# Case study: a nanobody on the strand face of an EF-Tu-like domain

The target is a translation elongation factor EFTu-like domain-containing protein from the Patescibacteria group, and the sequence shown may be one domain of it. The binder is a nanobody, a single antibody domain that reaches its target mainly through three loops, CDR1, CDR2 and CDR3. Both chains are numbered sequentially from the first residue shown, not by an antibody scheme.

Target sequence: MVEKKETTPGEEIGKVIHYFGKAMVAVVRLTGNLAVGDTVKIMRDEEEREEKVESMQVDHQPVESGKAGDEVAIKVSSPTKEGAVVYKIA

Starting binder sequence: DVQLVESGGGLVQPGGSLRLSCAYSGSIGSSVPMDWYRQAPGKERELVAGIFFSDKLPADSTNYADSVKGRFTISRDSAKNTVYLQMNSLKPEDTAVYYCNARIYSDDSKDSYWGQGTQVTVSS

Predicted complex (target, then binder):
């Protein structure tokens, strides 16, 4: 197999609108559903990374899920750029 | 501090158009999520349209509630510090108070600002 094959990472469910560097928390504006326990892929430019959603907050309150239009805070493992696209993959 | 002032609401017939403006003052930083929300009597406040723009990005990013896609357009004029909501093909179901919201993020905090709202009434 020598042919490269590009696939979408999954369902796009939001974009990163801010990153709190001290807390390593990305704020995501959702365009789809997301729940604690899901796995997402965060992509911008040539960078990509998988993150398991171990907790979510909306307006500083823990929540178990979020829907389109919500602004959710999730913990991430490394610095995350604004404008990154978030895909749900599991 | 940031202040947001909405204008452009009013009474309009079904099928008509209105353009709402949200003028902002104060320092809002280089990356700005600004949204239009609406609240109809007896209903929860809902997101209508959002715009995210940054001097680090080549283009604005916009999003819309399904109920307004194809009829409403969010835009901005950076020279005037104003975000717009163009509302076309208005329906009675669009009747609500419309609010502008801006969220200003820093490394340690999020500050949320709301205007006082502008009434839109769609009635024959």
């Amino acid at each position: 197999m020598v042919e490269k094959k590009e696939t979408t990472p999954g369902e796009e469910i939001g974009k990163v609108i801010h990153y709190f560097g001290k807390a390593m928390v990305a704020v995501v504006r959702l365009t789809g559903n997301l729940a604690v326990g899901d796995t997402v892929k965060i992509m911008r430019d040539e960078e990509e990374r998988e993150e398991k959603v171990e907790s979510m907050q909306v307006d500083h309150q823990p929540v178990e899920s979020g829907k389109a239009g919500d602004e959710v805070a999730i913990k991430v493992s490394s610095p995350t750029k604004e404008g990154a696209v978030v895909y749900k993959i599991a | 501090d940031v202040q947001l002032v909405e204008s452009g609401g009013g009474l309009v017939q079904p099928g008509g158009s209105l353009r709402l403006s949200c003028a902002y003052s104060g320092s809002i930083g280089s990356s700005v999520p600004m949204d239009w929300y609406r609240q109809a009597p007896g209903k929860e406040r809902e997101l209508v349209a959002g715009i995210f723009f940054s001097d680090k990005l080549p283009a604005d990013s916009t999003n819309y509630a399904d109920s307004v896609k194809g009829r409403f357009t969010i835009s901005r004029d950076s020279a005037k510090n104003t975000v717009y909501l163009q509302m076309n093909s208005l329906k009675p179901e669009d009747t609500a108070v419309y609010y502008c919201n801006a969220r200003i993020y820093s490394d340690d905090s999020k500050d949320s600002y709301w205007g006082q709202g502008t009434q839109v009434t769609v009635s024959s």

The part of the target that matters here is mostly strand. Lys15, Val16, Ile17, His18, Tyr19 and Phe20 run along one strand, with Val27, Arg29, Arg44, Gly69, Glu71 and Gly83 on others. Gly21, Lys22, Asp59 and Glu82 sit in loops. The surface is mixed: greasy side chains such as Ile17, Phe20 and Val27 lie among positive charges (Lys15, Lys22, Arg29, Arg44) and negative ones (Asp59, Glu71, Glu82).

Structures and outcomes alike, whether better, worse or level, are computed estimates, and none is a measurement. Each round makes one or two edits to the incumbent, the best design so far, and an edited design replaces it only if it is predicted to do better. The model cannot place the starting design on the target with confidence, so its contacts are unknown.

## Round 1: tyrosine in place of Arg103, phenylalanine in place of Tyr105

Both positions lie in CDR3. The first edit swaps a positive charge for an aromatic ring; the second removes only a hydroxyl group. What the old residues touch cannot be said.

Predicted binding is reduced, and the starting design remains the incumbent. The new pose is uncertain too. Losing the charge, the hydroxyl or both may be to blame, but the pair cannot be separated.

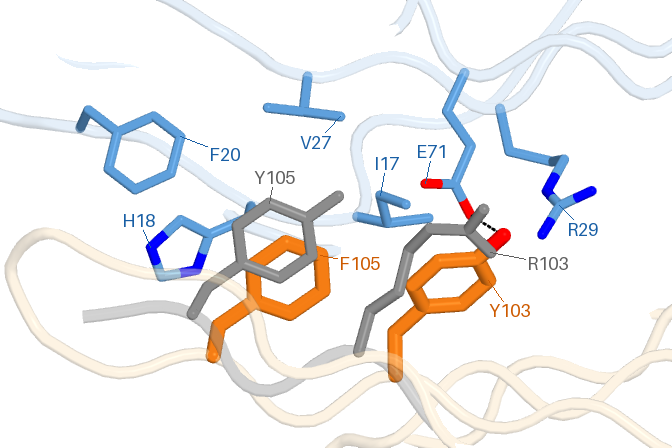
Tyrosine in place of Arg103 and phenylalanine in place of Tyr105, with old side chains gray, new ones orange, and target residues Ile17, His18, Phe20, Val27, Arg29 and Glu71 blue. In every panel, a dashed line is a polar contact in that particular model; the text follows the consensus of the predictions, so the two can differ.

## Round 2: asparagine in place of Ser31, phenylalanine in place of Ser106

Ser31 is in CDR1 and Ser106 in CDR3. One small polar residue becomes a slightly larger polar one, and the other becomes a bulky aromatic. Neither serine has a reliable contact to describe.

Predicted binding is essentially unchanged, so the edits are not carried forward. With no trustworthy pose on either side, the contacts offer no explanation.

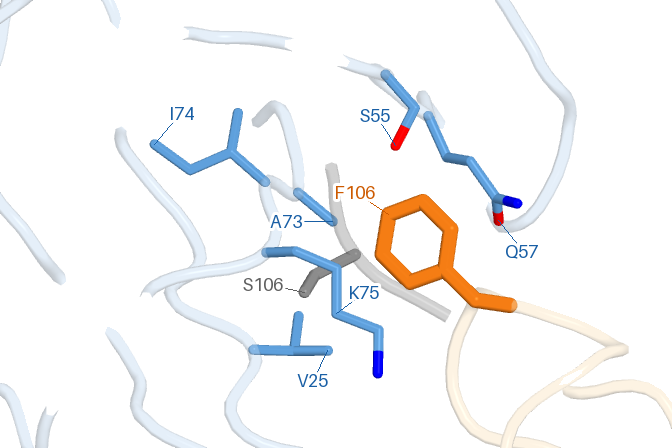
Phenylalanine in place of Ser106, with the old binder laid onto the new pose and target residues Val25, Ser55, Gln57, Ala73, Ile74 and Lys75 shown.

## Round 3: glutamate in place of Phe52, arginine in place of Lys110

Phe52, in CDR2, gives up its ring for a negative charge. Lys110, in CDR3, keeps its positive charge in a different shape. The partners of both are still unknown.

The pair is computed to be unfavorable, and the incumbent stands. Glutamate is the more drastic chemical change, which makes it the likelier culprit, though nothing here isolates it.

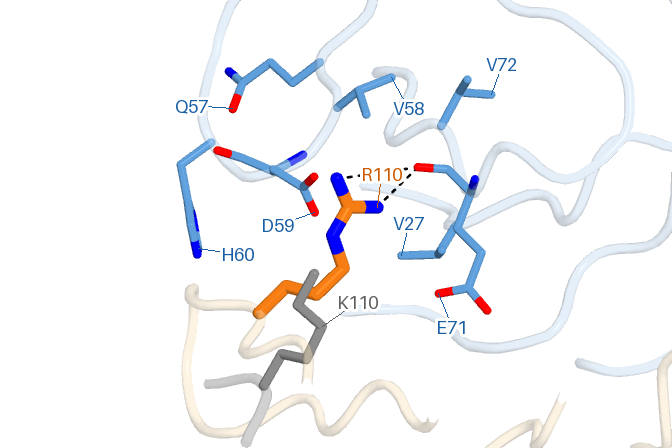
Arginine in place of Lys110, near target residues Val27, Gln57, Val58, Asp59, His60, Glu71 and Val72.

## Round 4: tyrosine in place of Lys110

The same CDR3 lysine now changes alone, from a flexible charged chain to an uncharged aromatic one. Its role in the incumbent remains unresolved.

This edit is predicted to be damaging and is dropped. Tyrosine differs from lysine in both charge and shape, and without a confident pose the contacts do not show which difference matters.

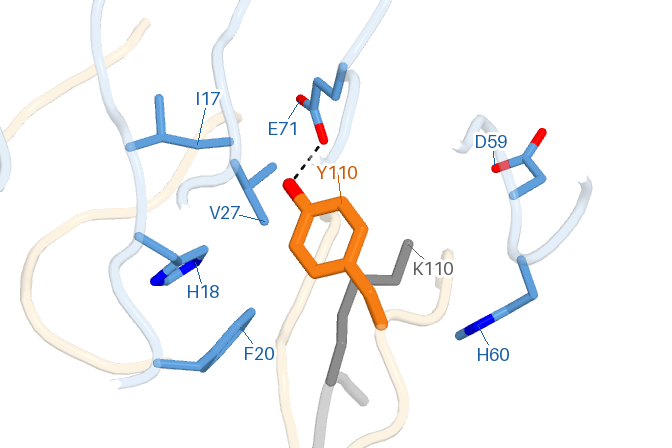
Tyrosine in place of Lys110, near target residues Ile17, His18, Phe20, Val27, Asp59, His60 and Glu71.

## Round 5: threonine in place of Lys56, tryptophan in place of Tyr105

Lys56, in CDR2, loses its charge and much of its length. Tyr105, in CDR3, becomes a larger aromatic without the tyrosine hydroxyl. No contact can be assigned to either old residue.

The double variant is predicted to bind more weakly, so the starting design stays in place. The missing charge at 56 and the altered ring at 105 are both plausible causes, and they remain entangled.

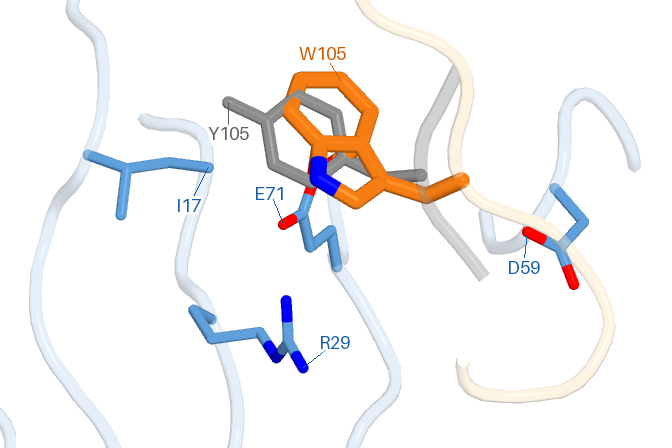
Tryptophan in place of Tyr105, with the old binder laid onto the new pose and target residues Ile17, Arg29, Asp59 and Glu71 shown.

## Round 6: histidine in place of Arg103, leucine in place of Ser106

Both edits fall in CDR3. Histidine is shorter than arginine and mostly uncharged at neutral pH, while leucine replaces a small polar side chain with a greasy one. The incumbent's pose gives no guide to what either position touches.

The modelled interface deteriorates, and neither edit is kept. A weaker positive charge at 103 would fit the result, but leucine at 106 could contribute as well.

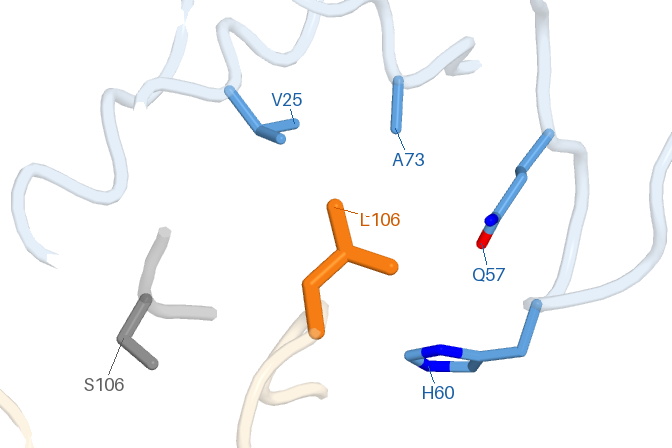
Leucine in place of Ser106, with the old binder laid onto the new pose and target residues Val25, Gln57, His60 and Ala73 shown.

## Round 7: threonine in place of Arg103

Here position 103 changes by itself, from a long, positively charged side chain to a short, neutral one. Arginine's partner is still not known.

Predicted binding is reduced, and Arg103 stays. As this is a single edit, the loss belongs to position 103; the likely reason is that a side chain with reach and positive charge is useful there.

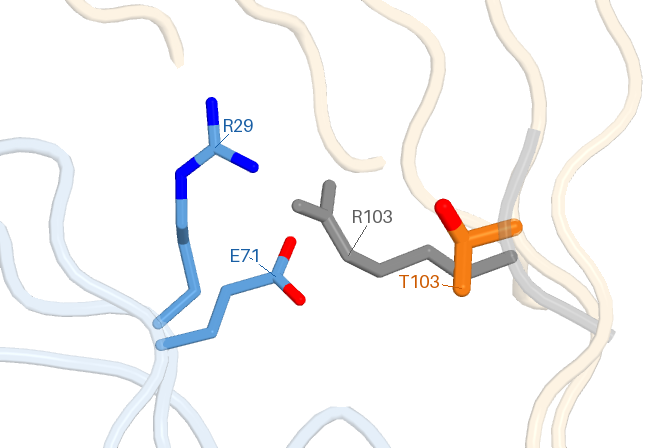
Threonine in place of Arg103, near target residues Arg29 and Glu71.

## Round 8: methionine in place of Tyr105, methionine in place of Asp108

Two CDR3 residues become the same flexible, greasy side chain. One gives up an aromatic ring and hydroxyl, the other a negative charge. Neither has a dependable contact in the incumbent.

The combination is computed to be unfavorable and goes no further. Methionine replaces neither the ring nor the charge, so either loss might account for the result.

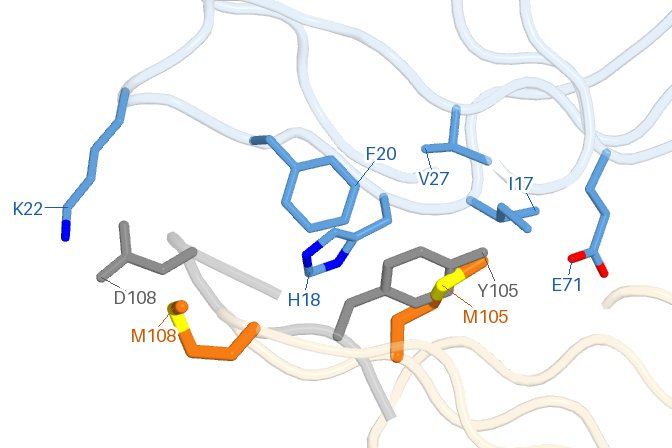
Methionine in place of Tyr105 and of Asp108, near target residues Ile17, His18, Phe20, Lys22, Val27 and Glu71.

## Round 9: threonine in place of Lys110

Lys110 changes alone again, this time to a small, neutral, polar residue. The old lysine's contacts are no clearer than before.

The edit is predicted to be tolerated: binding is about level, and the starting design remains the incumbent. Apparently the charge at 110 is not indispensable in this context, although no confident contact supports a firmer reading.

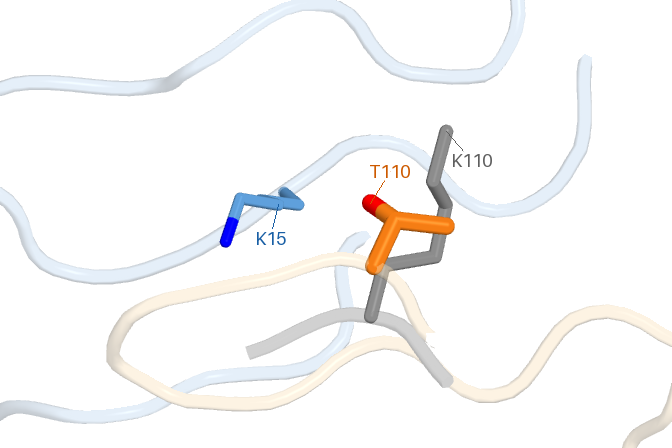
Threonine in place of Lys110, with the old binder laid onto the new pose and target residue Lys15 shown.

## Round 10: valine in place of Pro33

Pro33 sits in CDR1. Valine is also nonpolar, but it lacks proline's ring, which ties the side chain back to the backbone. The incumbent's pose does not say what Pro33 touches.

Predicted binding is improved, and the valine variant becomes the new incumbent. Val33 is now confidently placed against the target's Ile17. Contact between two greasy, branched side chains is a reasonable explanation for the gain.

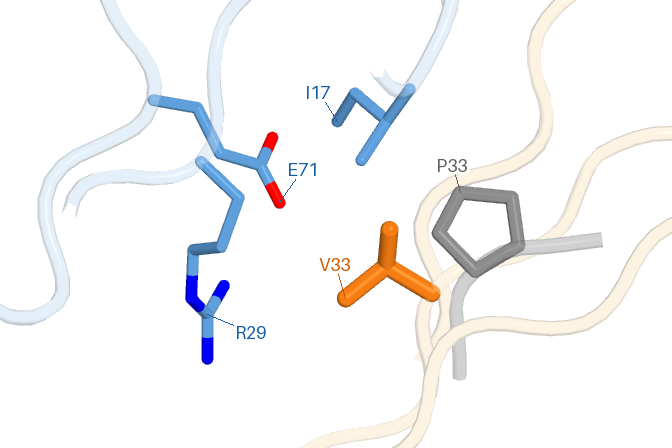
Valine in place of Pro33, near target residues Ile17, Arg29 and Glu71.

## Round 11: asparagine in place of Ser106

In the incumbent, the backbone of Ser106, in CDR3, hydrogen-bonds to the target's His18. Asparagine brings a larger polar side chain to the same place.

Predicted binding is unchanged, and serine is retained. The backbone of Asn106 makes the same hydrogen bond to His18. Since the side chain takes no part in that contact, its identity probably matters little in this exchange.

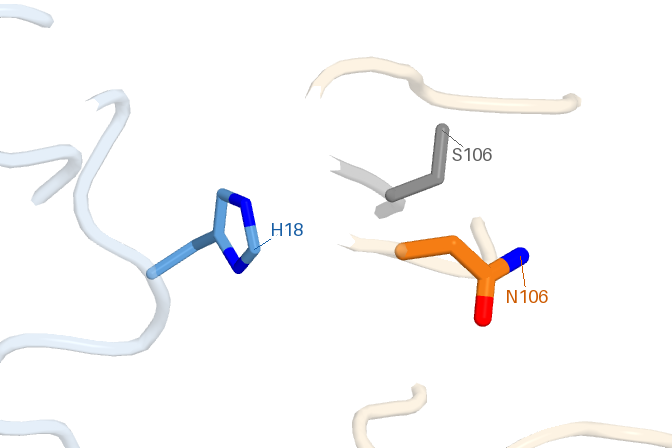
Asparagine in place of Ser106, near target residue His18.

## Round 12: lysine in place of Arg103, glutamate in place of Asp108

Arg103 lies against the target's Glu71 and forms a salt bridge with it, but it also sits close to Arg29, a like charge. Asp108 forms a salt bridge with the target's Lys22. Both edits preserve the sign of the charge.

The pair is predicted to be advantageous, and both edits join the incumbent. Lys103 keeps its contact and salt bridge with Glu71, and the close approach to Arg29 is no longer seen. Glu108 rests against Lys22, though without a modelled salt bridge, and the binder's Tyr105 loses a hydrogen bond to Glu71. Relief of the repulsion near Arg29 may help, but the two edits share the credit.

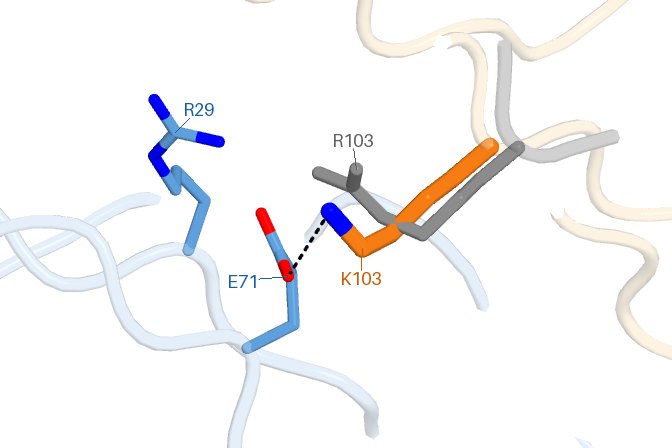
Lysine in place of Arg103, near target residues Arg29 and Glu71.

## Round 13: arginine in place of Gly50, valine in place of Ser54

These CDR2 residues play different parts in the incumbent. Gly50 only grazes the target's Arg29, while Ser54 hydrogen-bonds to Glu82. The edits put a long positive chain at the first position and a nonpolar one at the second.

The modelled interface deteriorates sharply, and the incumbent is untouched. Neither new side chain can be placed with confidence. An arginine near Arg29 invites repulsion, and valine's side chain cannot hydrogen-bond to Glu82; the shares of the two are unknown.

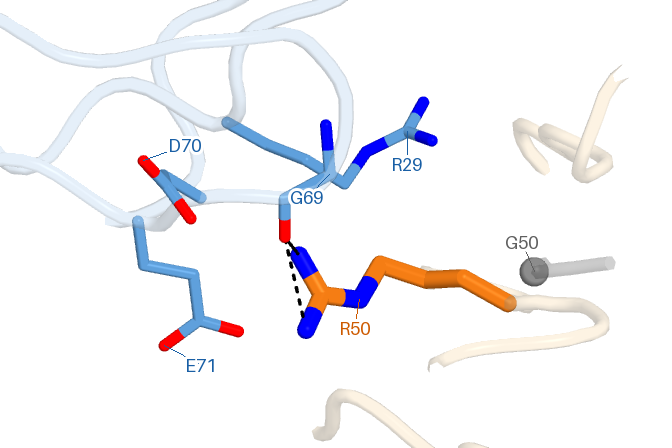
Arginine in place of Gly50, near target residues Arg29, Gly69, Asp70 and Glu71.

## Round 14: tryptophan in place of Phe52

Phe52, in CDR2, rests against the target's Ile17. Tryptophan keeps the aromatic character and offers a larger surface.

This variant is predicted to bind more tightly and becomes the incumbent. Trp52 covers Lys15, Ile17 and Gly83, and Glu108 gains side-chain hydrogen bonds to the backbones of Gly21 and Lys22. In exchange, Val33 leaves Ile17 and the backbone bond from Ser106 to His18 disappears. The broader aromatic contact probably outweighs those losses.

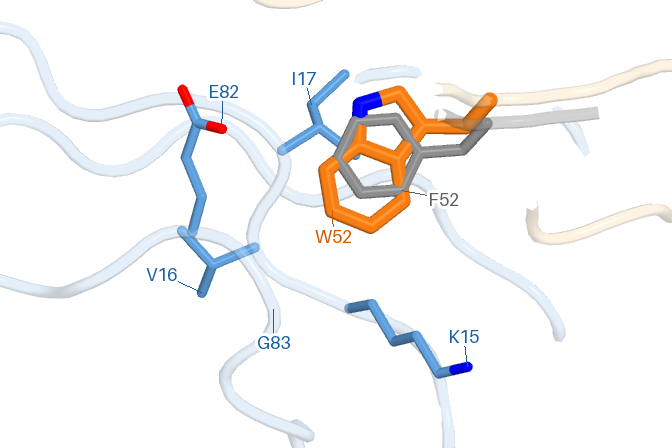
Tryptophan in place of Phe52, near target residues Lys15, Val16, Ile17, Glu82 and Gly83.

## Round 15: alanine in place of Tyr105

Tyr105, in CDR3, lies against four target residues: Ile17, His18, Phe20 and Val27. Alanine cuts the side chain back to a single methyl group.

The truncation is predicted to be severely damaging, and tyrosine stays. The altered residue has no confident placement. The simplest inference is that a methyl group is too small to cover the greasy patch that the ring occupies.

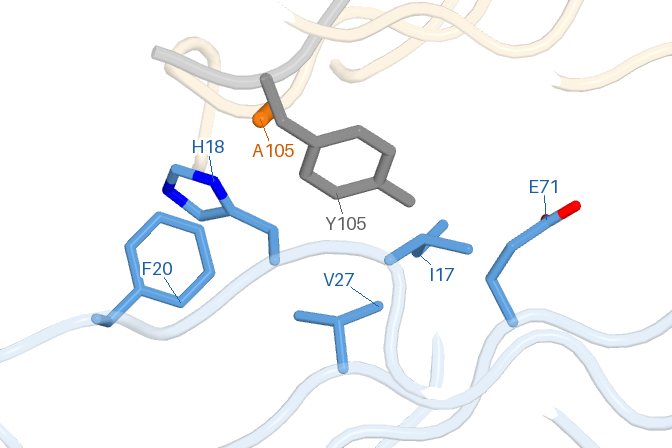
Alanine in place of Tyr105, with the variant laid onto the earlier design's pose and target residues Ile17, His18, Phe20, Val27 and Glu71 shown.

## Round 16: valine in place of Leu57, arginine in place of Lys110

Leu57, in CDR2, makes only marginal contact with the target's Arg44, Glu82 and Gly83. Lys110, in CDR3, forms a salt bridge with Asp59. Valine is a shorter greasy residue, and arginine keeps the positive charge.

Predicted binding is improved, and both edits enter the incumbent. Val57 settles against Glu82, and Arg110 preserves the salt bridge with Asp59, while Glu108 loses its hydrogen bond to the backbone of Lys22. A closer fit at 57 may contribute, but the edits are not tested apart.

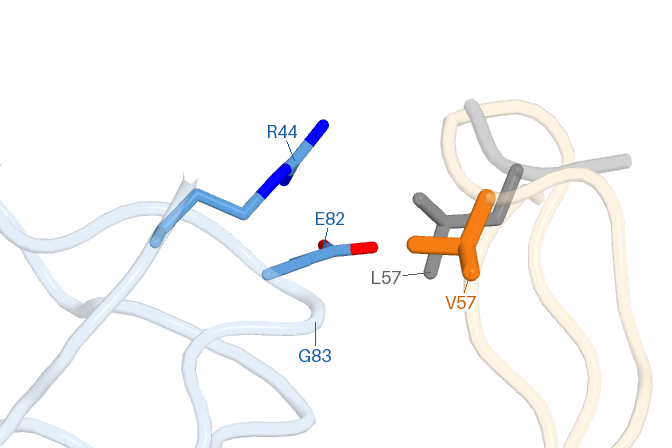
Valine in place of Leu57, near target residues Arg44, Glu82 and Gly83.

## Round 17: lysine in place of Ser31

The side chain of Ser31, in CDR1, hydrogen-bonds to the backbone of the target's Ile17. Lysine is much longer and positively charged.

Predicted binding is greatly reduced, and serine is kept. Lys31 does find partners, with a hydrogen bond to His18 and a salt bridge with Glu82, and Arg110 gains a salt bridge with Glu71. However, the bond to Ile17 is gone, and so is the salt bridge between the binder's Lys56 and Glu82. The newcomer may simply be competing with Lys56 for the same negative charge.

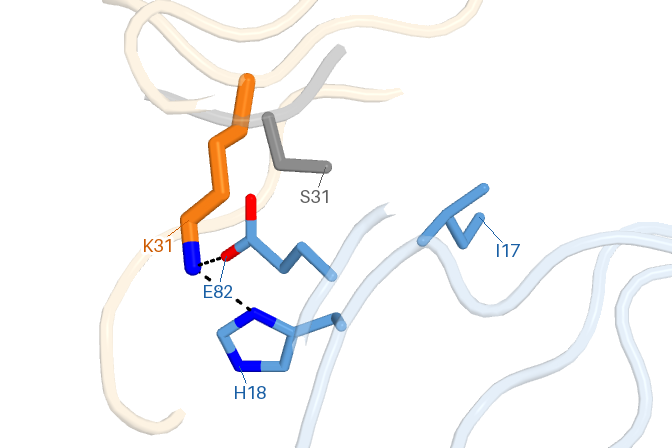
Lysine in place of Ser31, near target residues Ile17, His18 and Glu82.

## Round 18: asparagine in place of Tyr105

Tyr105 still lies against the target's Ile17, His18, Phe20 and Val27. Asparagine is smaller and polar, with no ring.

The change is computed to be strongly unfavorable, and the incumbent holds. Asn105 touches His18 and hydrogen-bonds to the backbone of Ile17, while Arg110 moves onto Phe20 and Val27 and pairs with Glu71. Lys103 loses Glu71, and the backbone of Asp107 loses its hydrogen bond to His18. One new polar contact probably cannot repay the lost aromatic cover.

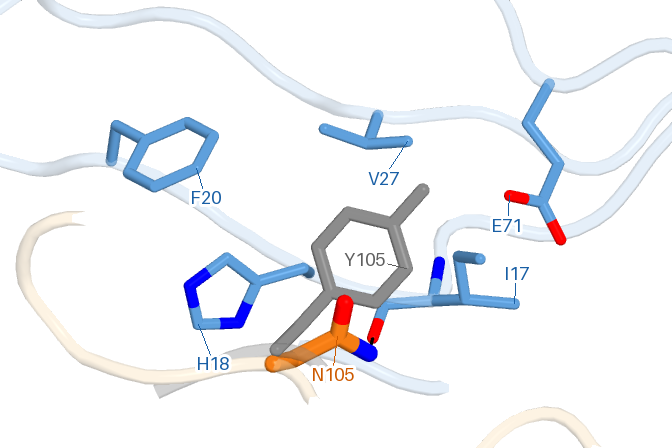
Asparagine in place of Tyr105, near target residues Ile17, His18, Phe20, Val27 and Glu71.

## Round 19: valine in place of Trp52

Trp52, in CDR2, now spans the target's Ile17, Glu82 and Gly83. Valine is nonpolar as well, but far smaller and not aromatic.

Valine is predicted to bind more weakly, so tryptophan remains. Val52 reaches only Ile17. Ser31 gains a hydrogen bond to Glu82, and Val57 moves against Gly83, yet these do not appear to make up for the lost aromatic surface.

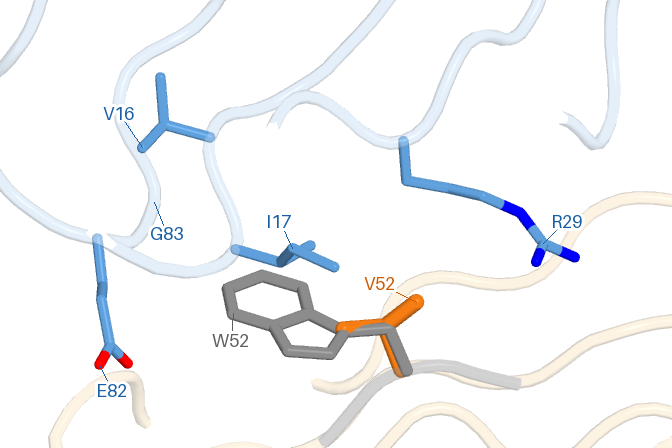
Valine in place of Trp52, near target residues Val16, Ile17, Arg29, Glu82 and Gly83.

## The final design

The best design is the incumbent from round 16. It differs from the start by Val33, Trp52, Val57, Lys103, Glu108 and Arg110. It is predicted to bind far more tightly than the starting design, and its modelled interface is confident. Whether it binds in reality is unknown.

Final binder sequence: DVQLVESGGGLVQPGGSLRLSCAYSGSIGSSVVMDWYRQAPGKERELVAGIWFSDKVPADSTNYADSVKGRFTISRDSAKNTVYLQMNSLKPEDTAVYYCNAKIYSDESRDSYWGQGTQVTVSS

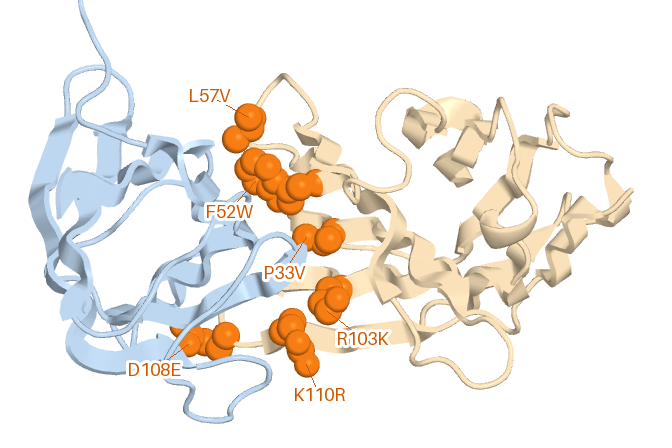
The whole final complex, with the target pale blue, the binder pale orange, and the side chains that differ from the start as orange spheres.

## What this target wants from a binder

The predictions favor an aromatic core with charges matched around it. Tyr105 is central, covering Ile17, His18, Phe20 and Val27. Alanine and asparagine there are each predicted to be very costly on their own. Phenylalanine, tryptophan and methionine also do worse, but always beside a second edit, so the value of the hydroxyl is only suspected. At position 52 a broad aromatic is favored: tryptophan is predicted to beat both phenylalanine and valine, while glutamate fails only in company.

Around that core, position 103 favors a positive charge facing Glu71. Threonine alone is predicted to weaken binding, and lysine appears in an improved pair. Position 108 seems to suit a negative side chain near Lys22, though it is never tested alone. Position 110 is more forgiving: threonine is level and tyrosine worse in the starting design, while arginine loses in one pair and wins in another, where it bridges to Asp59.

Along the Glu82 edge, Lys56 supplies the salt bridge and Ser54 a hydrogen bond, while small, polar Ser31 reaches the backbone of Ile17. Lysine at 31 is predicted to be very damaging, a warning against crowding a charge that already has a partner. Valine is favored at 33, even though its contact with Ile17 does not persist, and is promising at 57. Position 106 accepts asparagine, consistent with a role played by its backbone.

In the final model, Asp35 pairs with Arg29 despite lying close to Glu71, and framework residues Leu47, Ser61 and Asn63 add contacts with Gly69, Lys15 and Arg29. None of these four is tested by an edit. Overall, the predictions advise against shrinking the aromatic core, placing positive charge beside Arg29, or judging an edit by its new contacts without counting those lost elsewhere.